Q: The target is an ABC transporter ATP-binding protein from Ferrimonas, possibly one domain of it, and the binder is a 66-residue minibinder. Which surface does the binder cover?
Target sequence: MLECHALSKGFGGRPVLDNFSARFDSRRTLLSGPNGRGKTLLLKIIAGAVTPDSGKVVFVPGAGREVALASDGLAPPGLLTLAEVLAFEARHNPVDSELQQSLIAELGLEPHLHKTYASLSTGTEKKASLLRALTMQSRWLLLDEPFNGLDAAALPVVERVILADPRPMILVDHQRRLAVDTEVCL
Starting binder sequence: MSIEEERKVAERIVNLVEKRAKEKGIKDLIKDREKWIEFLMVMFPKFLKEVAEKLSDDEILDKIFR

In silico complex, binder last:
């Protein structure tokens, strides 16, 4: 379970999150709301990439955050190849290498392994972001619009892998492609 | 480490890589600076701790480009 306690965050005097509280205690939660920027910001606060102006995130049980996040707001350096990023991840994180190899094949990433991130298409970069989050071992899985911009061949692959994932997850998905246990509105 | 300490470490790493990229004339990295920082903080908190505790600038670059 994780809880958000009165989270506020703004930029340049414009509030984006304003005293937000919620409990995430289901296996699959849809995070919805009228402000698309607020949803991504909340996921980044939960994942520990952004410090809120006030409030806190609490993980129960445990004191630390172990979160995998797939979001267009995260990117490795453009000068590294996809293969270099994957190798770096494998040296520093526990990864499911069998799933990783199958997803590289099923998402058509093999011809792109030696390309730099700066040279990847937006769609290929999206697949690489999903590959990293789906194969990283973590307590929580956060998916920010995982289906947006995927080609028709990739959609069923990603849907199958997400549905089979045992981790509790928070999903932002305006298309509502997957059944969820509960919905939290931002 | 606090999130603010993690961010400072991530910024150190990004500064080193940006310096290397400037020497090679790679411009697109500057626009992605915030995404990199957040990428490191989400995906590599253990690496950030290692950097903070014991790695020199050259060791950081070797581990990234290895």
């Amino acid at each position: 379970m994780l809880e958000c306690h009165a989270l506020s965050k703004g930029f340049g005097g414009r509030p984006v999150l304003d005293n937000f509280s919620a409990r995430f205690d289901s296996r699959r939660t849809l995070l919805s709301g009228p402000n698309g920027r607020g949803k991504t910001l909340l996921l980044k606060i939960i994942a520990g990439a952004v410090t809120p102006d006030s409030g806190k995130v609490v993980f129960v049980p445990g004191a630390g955050r172990e979160v995998a996040l797939a979001s267009d707001g995260l990117a490795p350096p453009g000068l590294l190849t996809l293969a270099e990023v994957l190798a770096f991840e494998a040296r520093h994180n526990p990864v499911d290498s069998e799933l990783q190899q199958s997803l590289i094949a099923e998402l058509g990433l093999e011809p792109h392994l030696h390309k730099t991130y700066a040279s990847l298409s937006t769609g290929t970069e999206k697949k690489a972001s999903l590959l990293r989050a789906l194969t990283m071992q973590s307590r929580w899985l956060l998916l920010d619009e995982p289906f947006n911009g995927l080609d028709a061949a990739a959609l069923p692959v990603v849907e199958r892998v997400i549905l089979a994932d045992p981790r509790p997850m928070i999903l932002v998905d305006h298309q509502r492609r997957l059944a969820v246990d509960t919905e939290v509105c931002l | 480490m606090s999130i603010e300490e993690e961010r400072k470490v991530a910024e150190r790493i990004v500064n080193l890589v940006e310096k290397r990229a400037k020497e090679k004339g790679i411009k697109d990295l500057i626009k992605d600076r915030e995404k990199w920082i957040e990428f490191l903080m989400v995906m590599f908190p253990k690496f950030l701790k290692e950097v903070a505790e014991k790695l020199s600038d050259d060791e950081i670059l070797d581990k990234i480009f290895r």

A: It covers a patch with a greasy middle and a charged rim. The middle runs from the target's Ala47 and Ala49 across Leu69 to the loop from Leu74 to Leu80, which is rich in prolines. Beside it, a helix presents Phe88, Glu89, Arg91 and His92. Lys44, Arg65 and Arg132 add positive charge around the patch. The binder's helix 2 lies over much of this, with help from its other helices and loops. Everything here is computed, not measured: a structure prediction model supplies the poses, and its interface score, not an assay, settles each outcome.

Q: The first trial is F39I, on the starting design. Phe39 sits in the binder's helix 2 and packs against the target's Leu74, Ala75, Pro76 and Arg132. What does the mutation do?

A: It is predicted to be very harmful, so the starting design remains the running best. Ile39 keeps only Leu74 and Pro76. Nearby, the binder's Lys35 loses its hydrogen bonds to Asp72 and Ala75, and Met41 loses Ala49. A likely reason is that isoleucine lacks the broad aromatic ring that spans this patch.

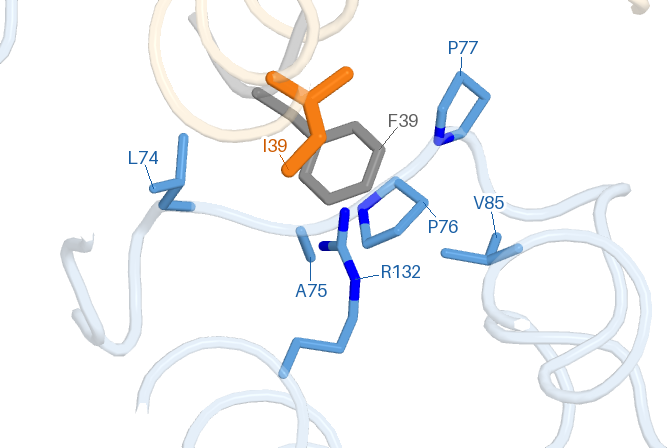
F39I in close-up, with the old side chain gray, the new one orange and target residues, including Leu74, Pro76 and Arg132, blue. In every panel, a dashed line is a polar contact in that particular model; a bond that most other predictions lack is treated as absent in the text.

Q: Next is E38H, also on the starting design. Glu38, in helix 2, forms a salt bridge with the target's Lys44 and packs on Lys44 and Ala49. How does histidine compare?

A: The mutant outperforms the running best in silico and replaces it. His38 still packs on Lys44 and Ala49, and a hydrogen bond to Lys44 takes the place of the salt bridge. Val42 loses its contact with Ala49. The contacts alone don't explain the gain; they show only that histidine keeps a polar link to the lysine.

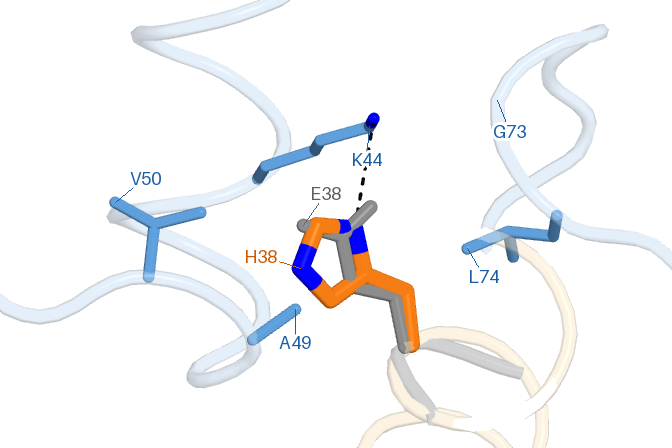
E38H in close-up beside the target's Lys44, Ala49 and Leu74.

Q: With His38 in place, a trial combines F39I, K63R and R66K. Phe39 has the same contacts as before. Lys63, in helix 4, makes a backbone hydrogen bond to the target's Arg91, and Arg66, in the loop after it, packs on Arg91 despite the like charge. What happens?

A: The triple mutant is a far poorer predicted binder, and the running best stands. The model no longer places these side chains with confidence, so there are no new contacts to interpret. F39I is also very harmful alone in the first trial, which makes it a suspect, but this trial doesn't separate the three.

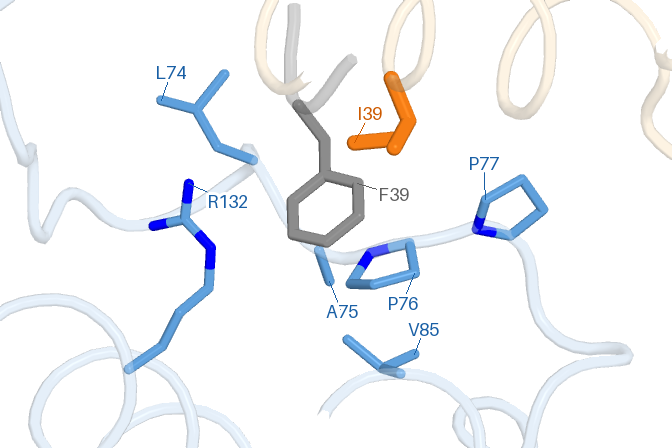
F39I in close-up, as modelled in the triple mutant, near the target's Leu74, Pro76 and Arg132.

Q: The next trial joins L29F, M41Q and R66M. Leu29, in a loop, packs on the target's Leu79; Met41, in helix 2, packs on Ala49; Arg66 packs on Arg91. Does the set matter?

A: Together the three are predicted to be harmless, with no real change in either direction, so they are not carried forward. Phe29 still packs on Leu79, Gln41 on Ala49 and Met66 on Arg91. Gln41 also gains a backbone hydrogen bond to Arg65. The simplest reading is that each replacement preserves the contact it inherits.

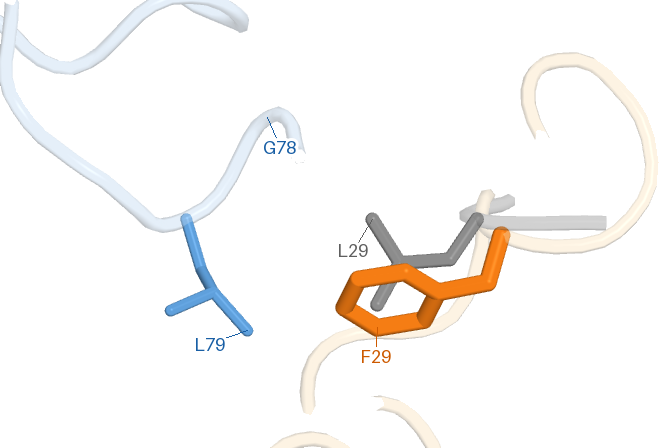
L29F in close-up by the target's Gly78 and Leu79.

Q: V42I comes alone. Val42, in the middle of helix 2, packs on the target's Ala47 and Leu74. What does one more carbon do?

A: Predicted binding is about the same, and the running best keeps valine. Ile42 reaches Ala49 and Leu69 as well as Ala47 and Leu74, and the neighbouring Met43 now touches Ala68. The added greasy contact fits the pocket but brings no clear predicted benefit.

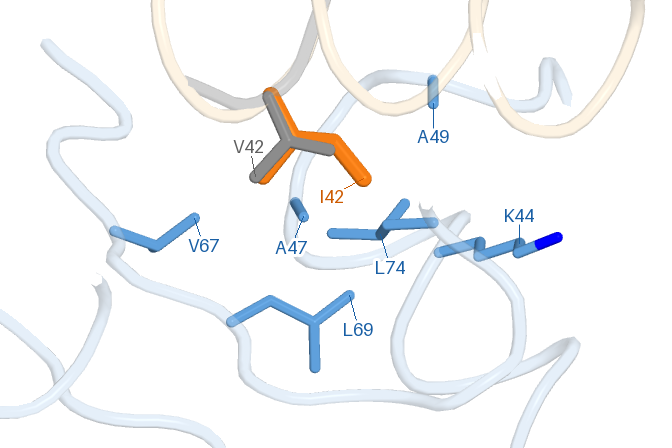
V42I in close-up among the target's Ala47, Ala49, Leu69 and Leu74.

Q: Now E4Y, H38T and K63L together. Glu4, in helix 1, hydrogen-bonds to the target's Thr51; His38 hydrogen-bonds to Lys44 and packs on it and Ala49; Lys63 makes its backbone hydrogen bond to Arg91. How do they fare?

A: The trio is predicted to diminish binding, so the running best is unchanged. Tyr4 makes no lasting contact with the target. Thr38 packs on Lys44 and Leu74 but loses the hydrogen bond, while Leu63 keeps its backbone bond to Arg91. Lost polar contacts at 4 and 38 may contribute, though the trial can't apportion the blame.

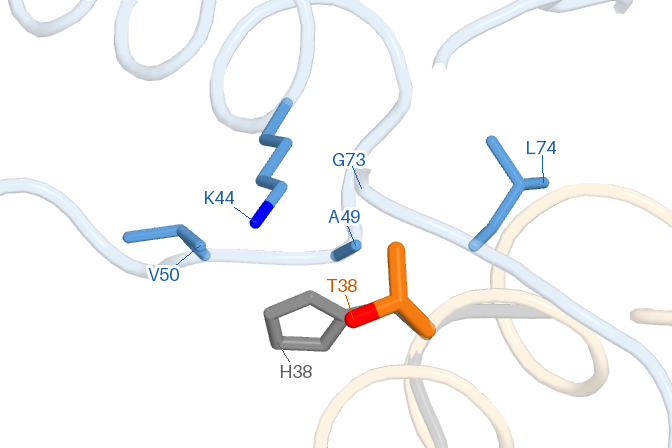
H38T in close-up beside the target's Lys44, Ala49 and Leu74.

Q: Another trial combines E6P, L29R and M43L. Glu6, in helix 1, forms a salt bridge with the target's Arg65; Leu29 packs on Leu79; Met43, in helix 2, packs on Arg132 and Met136 and makes a backbone hydrogen bond to Asn93. What is the result?

A: This version underperforms in silico, and the running best holds. Pro6 has no steady contact, Arg29 shifts to Gly78 and Ala118, and Leu43 keeps only its backbone bond to Asn93. Val42 gains Ala49. One possible cause is the charged arginine replacing a greasy leucine at 29, but no single mutation is isolated.

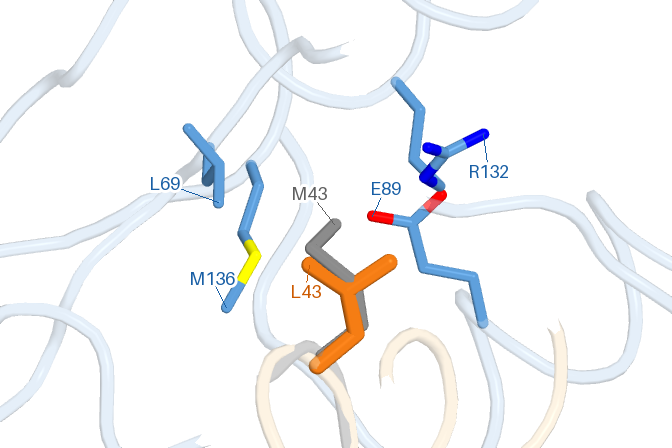
M43L in close-up near the target's Leu69, Glu89, Arg132 and Met136.

Q: Next, E6D, F39W and M41I. The old residues are Glu6, bridged to the target's Arg65; Phe39, packed on Leu74, Ala75, Pro76 and Arg132; and Met41, packed on Ala49. Is the combination better or worse?

A: Neither: it ranks level with the running best, which is kept. Asp6 loses the salt bridge. Trp39 gives up Leu74 but spreads over Ala75, Pro76, Pro77, Phe88, Glu89 and Arg132, with a hydrogen bond to Glu89. Ile41 stays on Ala49, Val42 also reaches it, and Ile64 gains Phe88. Another large aromatic at 39 seems able to cover the patch.

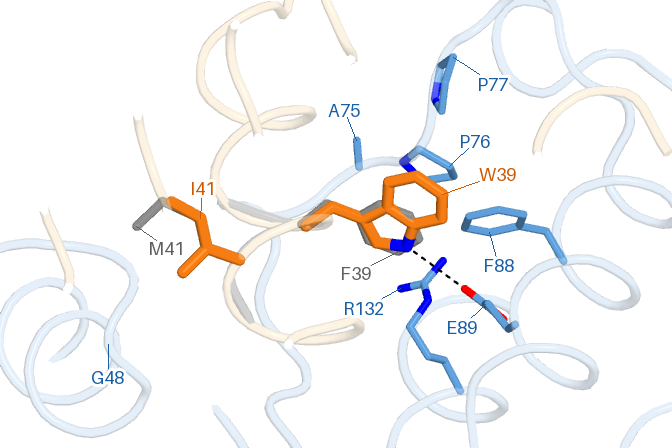
F39W and M41I in close-up, with target residues including Ala49's neighbour Gly48, Pro76, Phe88 and Glu89.

Q: I64T is a single mutation in helix 4, where Ile64 packs on the target's Leu80. What does threonine do there?

A: It is a poorer predicted binder, so Ile64 stays. Thr64 makes only marginal contact with Leu80 and Phe88. Threonine is smaller and more polar than isoleucine, which probably suits these greasy neighbours less well.

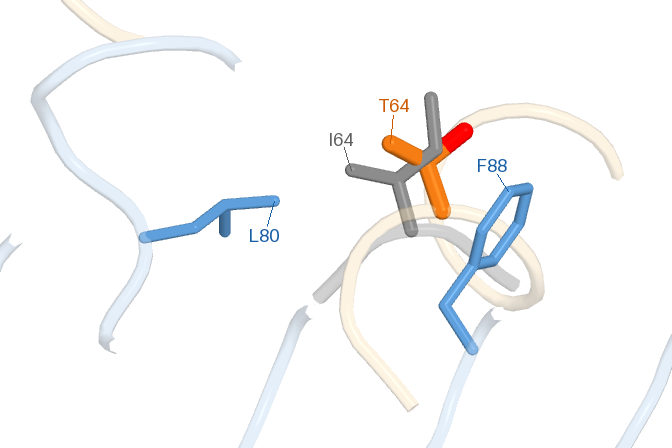
I64T in close-up by the target's Leu80 and Phe88.

Q: The next trial brings K35L, F47Y and K63L. Lys35, in helix 2, uses its side chain to hydrogen-bond to the backbone of the target's Asp72, packs on Gly73, Leu74 and Ala75, and pairs backbone to backbone with Ala75. Phe47, in helix 3, packs on Phe88 and His92. Lys63 has its backbone bond to Arg91. What follows?

A: A large predicted loss follows, and the running best survives. None of the three new side chains is placed reliably. Leucine cannot supply the side-chain hydrogen bond that Lys35 makes to Asp72, which is a plausible part of the problem, but the mutations come as a set and the cause stays open.

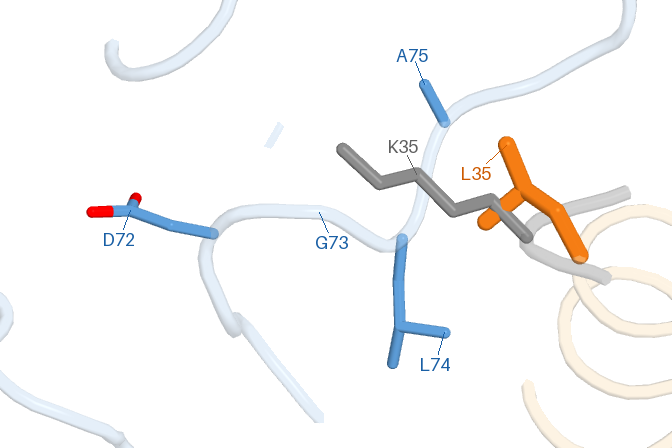
K35L in close-up near the target's Asp72, Gly73, Leu74 and Ala75.

Q: Position 42 returns with V42L. Val42 packs on the target's Ala47 and Leu74 in the running best. How does leucine do?

A: Leucine is predicted to be harmful here, so valine remains. Yet Leu42 touches more of the target: Ala47, Gly48, Ala49, Leu69 and Leu74. Contacts therefore don't explain the loss. Since isoleucine, equal in size, is harmless at this position, side-chain shape may matter more than bulk.

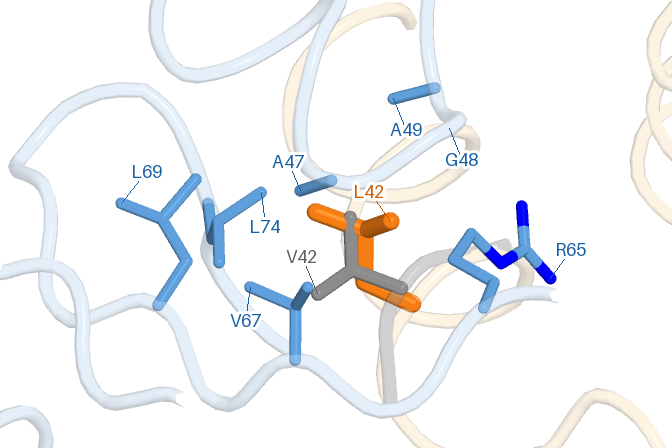
V42L in close-up among the target's Ala47, Gly48, Ala49, Leu69 and Leu74.

Q: Then F44W, F47Y and R66Y. Phe44, in the loop after helix 2, packs on the target's Phe88, Glu89, His92 and Asn93; Phe47 packs on Phe88 and His92; Arg66 packs on Arg91. What do the new rings do?

A: The set underperforms in silico, and the running best is retained. Trp44 packs on Val85, Phe88 and Glu89 and hydrogen-bonds to Glu89, but leaves His92 and Asn93. Tyr47 keeps only Phe88, and Tyr66 finds no stable contact. Val42 gains Ala49, while the backbone bonds from Met43 to Asn93 and from Lys63 to Arg91 disappear. Those lost bonds may account for some of the drop, whichever mutation causes it.

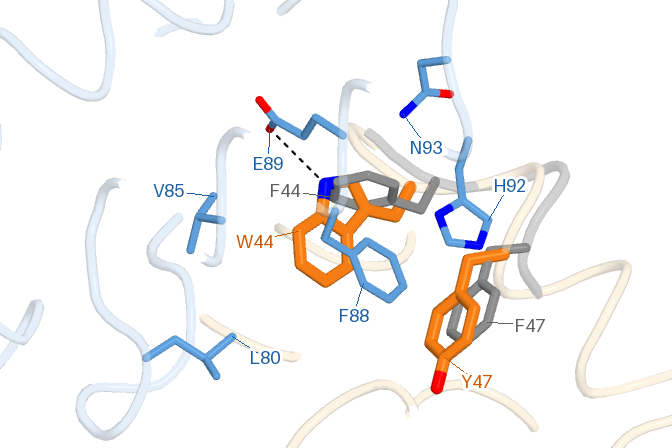
F44W and F47Y in close-up around the target's Val85, Phe88, Glu89 and His92.

Q: E6K, M41I and R66Q are next. Glu6 bridges to the target's Arg65, Met41 packs on Ala49, and Arg66 lies against Arg91 with the same charge. What is the verdict?

A: The combination is predicted to be harmless, no more, so nothing changes in the running best. Lys6 loses the salt bridge and Ile41 only grazes Gly48 and Ala49, while Gln66 packs on Arg91 and hydrogen-bonds to it. Val42 gains Ala49. Replacing a like charge at 66 with a neutral polar group may offset losses elsewhere.

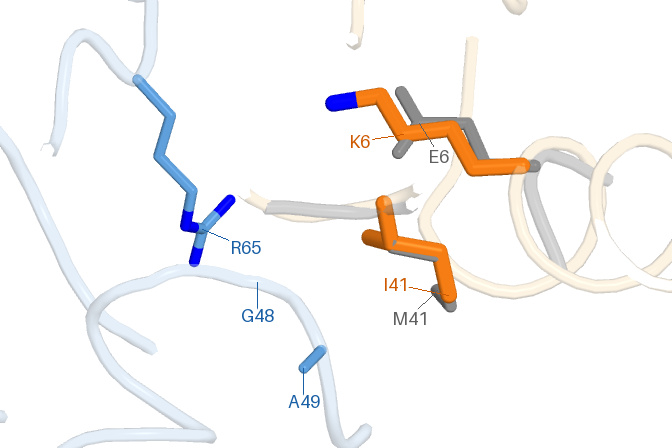
E6K and M41I in close-up near the target's Gly48, Ala49 and Arg65.

Q: The following trial has I26M, F44M and K63E. Ile26, in a loop, has no steady target contact. Phe44 packs on the target's Phe88, Glu89, His92 and Asn93, and Lys63 makes its backbone bond to Arg91. How does this set compare?

A: It is predicted to boost binding, and all three mutations join E38H in the new running best. Met26 just reaches Leu79, and Met44 keeps Phe88, Glu89 and His92. Glu63 retains the backbone bond, adds a salt bridge with Arg91 and a hydrogen bond to His92, and packs on Phe88 and His92. Phe39 trades Leu74 for Glu89, Val42 gains Ala49 and Met43 gains Ala68. The opposite charge facing Arg91 is a likely contributor, though not yet isolated.

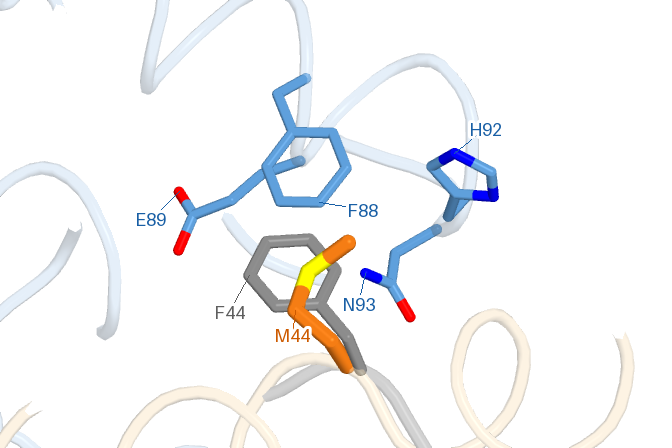
F44M in close-up by the target's Phe88, Glu89, His92 and Asn93.

Q: E63M now changes that position alone. Glu63 has the salt bridge and backbone bond to the target's Arg91, the hydrogen bond to His92, and packing on Phe88 and His92. What does methionine do?

A: It is a poorer predicted binder, so Glu63 stays. Met63 keeps the backbone bond and the packing on His92 but loses the rest. Ile64 and Phe65 both gain Leu80, without making up the difference. Methionine has no charge to pair with Arg91, which probably explains the loss.

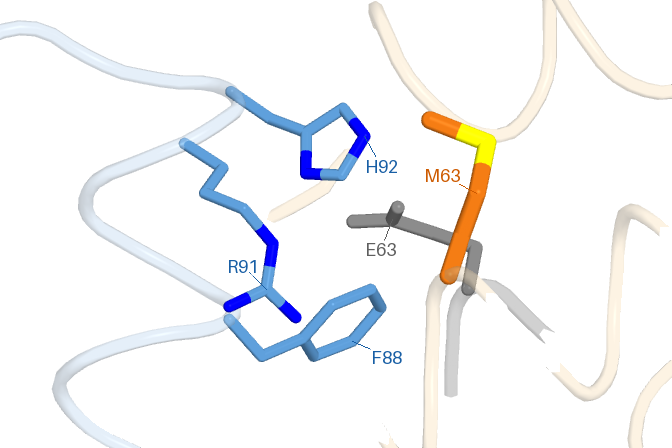
E63M in close-up beside the target's Phe88, Arg91 and His92.

Q: M43S is another single mutation. Met43 packs on the target's Ala68 and Met136 and makes a backbone hydrogen bond to Asn93. What happens when the side chain shrinks?

A: Predicted binding holds steady, and the running best keeps methionine. Ser43 loses both packing contacts but not the backbone bond, and Trp36 lets go of Pro76. The side chain at 43 seems to add little, perhaps because the backbone bond does not depend on it.

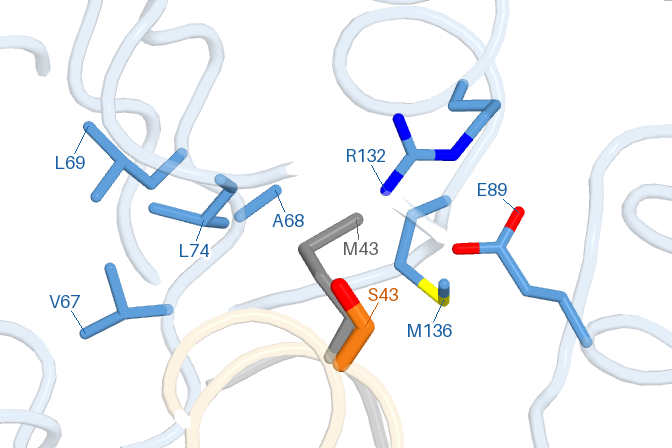
M43S in close-up near the target's Ala68, Leu69, Arg132 and Met136.

Q: Then F39Y. In the running best, Phe39 packs on the target's Ala75, Pro76, Pro77, Phe88, Glu89 and Arg132. What does the added hydroxyl do?

A: It leaves the prediction essentially unchanged, so phenylalanine stays. Tyr39 keeps all those contacts except Phe88 and gains a hydrogen bond to Glu89. The aromatic ring is preserved, and the extra polar contact brings no visible advantage.

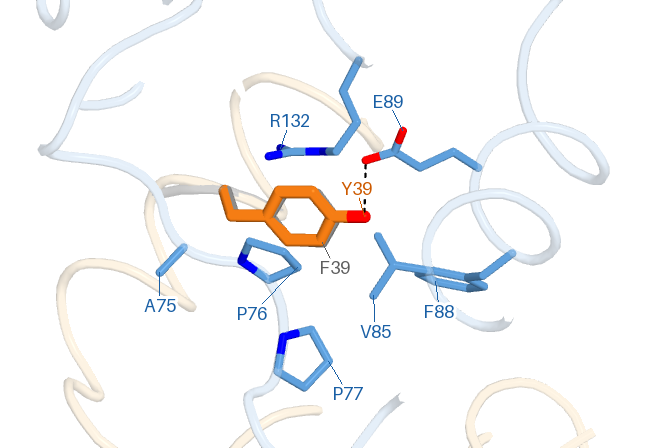
F39Y in close-up among the target's Pro76, Pro77, Phe88, Glu89 and Arg132.

Q: Which design is the overall best?

A: The one carrying I26M, E38H, F44M and K63E. It is predicted to be a far better binder than the starting design, with a confidently modelled interface, though whether it binds in reality is unknown.
Final binder sequence: MSIEEERKVAERIVNLVEKRAKEKGMKDLIKDREKWIHFLMVMMPKFLKEVAEKLSDDEILDEIFR

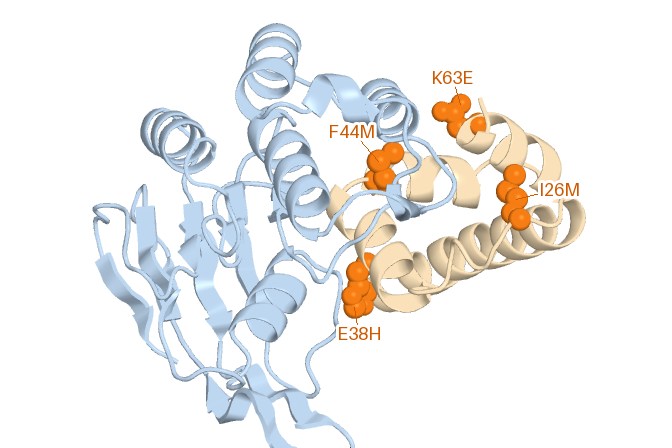
The whole final complex, with the target pale blue, the binder pale orange and the side chains that differ from the start shown as orange spheres.

Q: What, then, does this target want from a binder?

A: The predictions favor a large aromatic at 39, lying across the proline-rich loop and Arg132. Phenylalanine and tyrosine serve equally well, tryptophan is tolerated within a combination, and isoleucine is strongly disfavored. At 42, facing Ala47 and Leu74, valine or isoleucine is preferred to leucine. At 64, near Leu80 and Phe88, a greasy isoleucine is favored over threonine.

Charge matters most clearly at 63, where glutamate can pair with Arg91 and methionine falls short. At 38, histidine beside Lys44 is favored over glutamate; threonine appears only in a losing set. Lys35 is worth keeping for its bond to Asp72, although its one replacement is never tested alone.

Around Phe88 and His92, methionine at 44 belongs to a winning set, while tryptophan there and tyrosine at 47 appear only in losing ones, so their separate effects are unknown. Position 43 tolerates serine. Positions 6, 41 and 66 accept several replacements within neutral sets, and so look like places to vary with less risk. At 29, phenylalanine is tolerated in one such set, but arginine and a proline at 6 share a losing one and call for caution.

Above all, the predictions warn against judging by contact count: leucine at 42 touches more of the target and still does worse.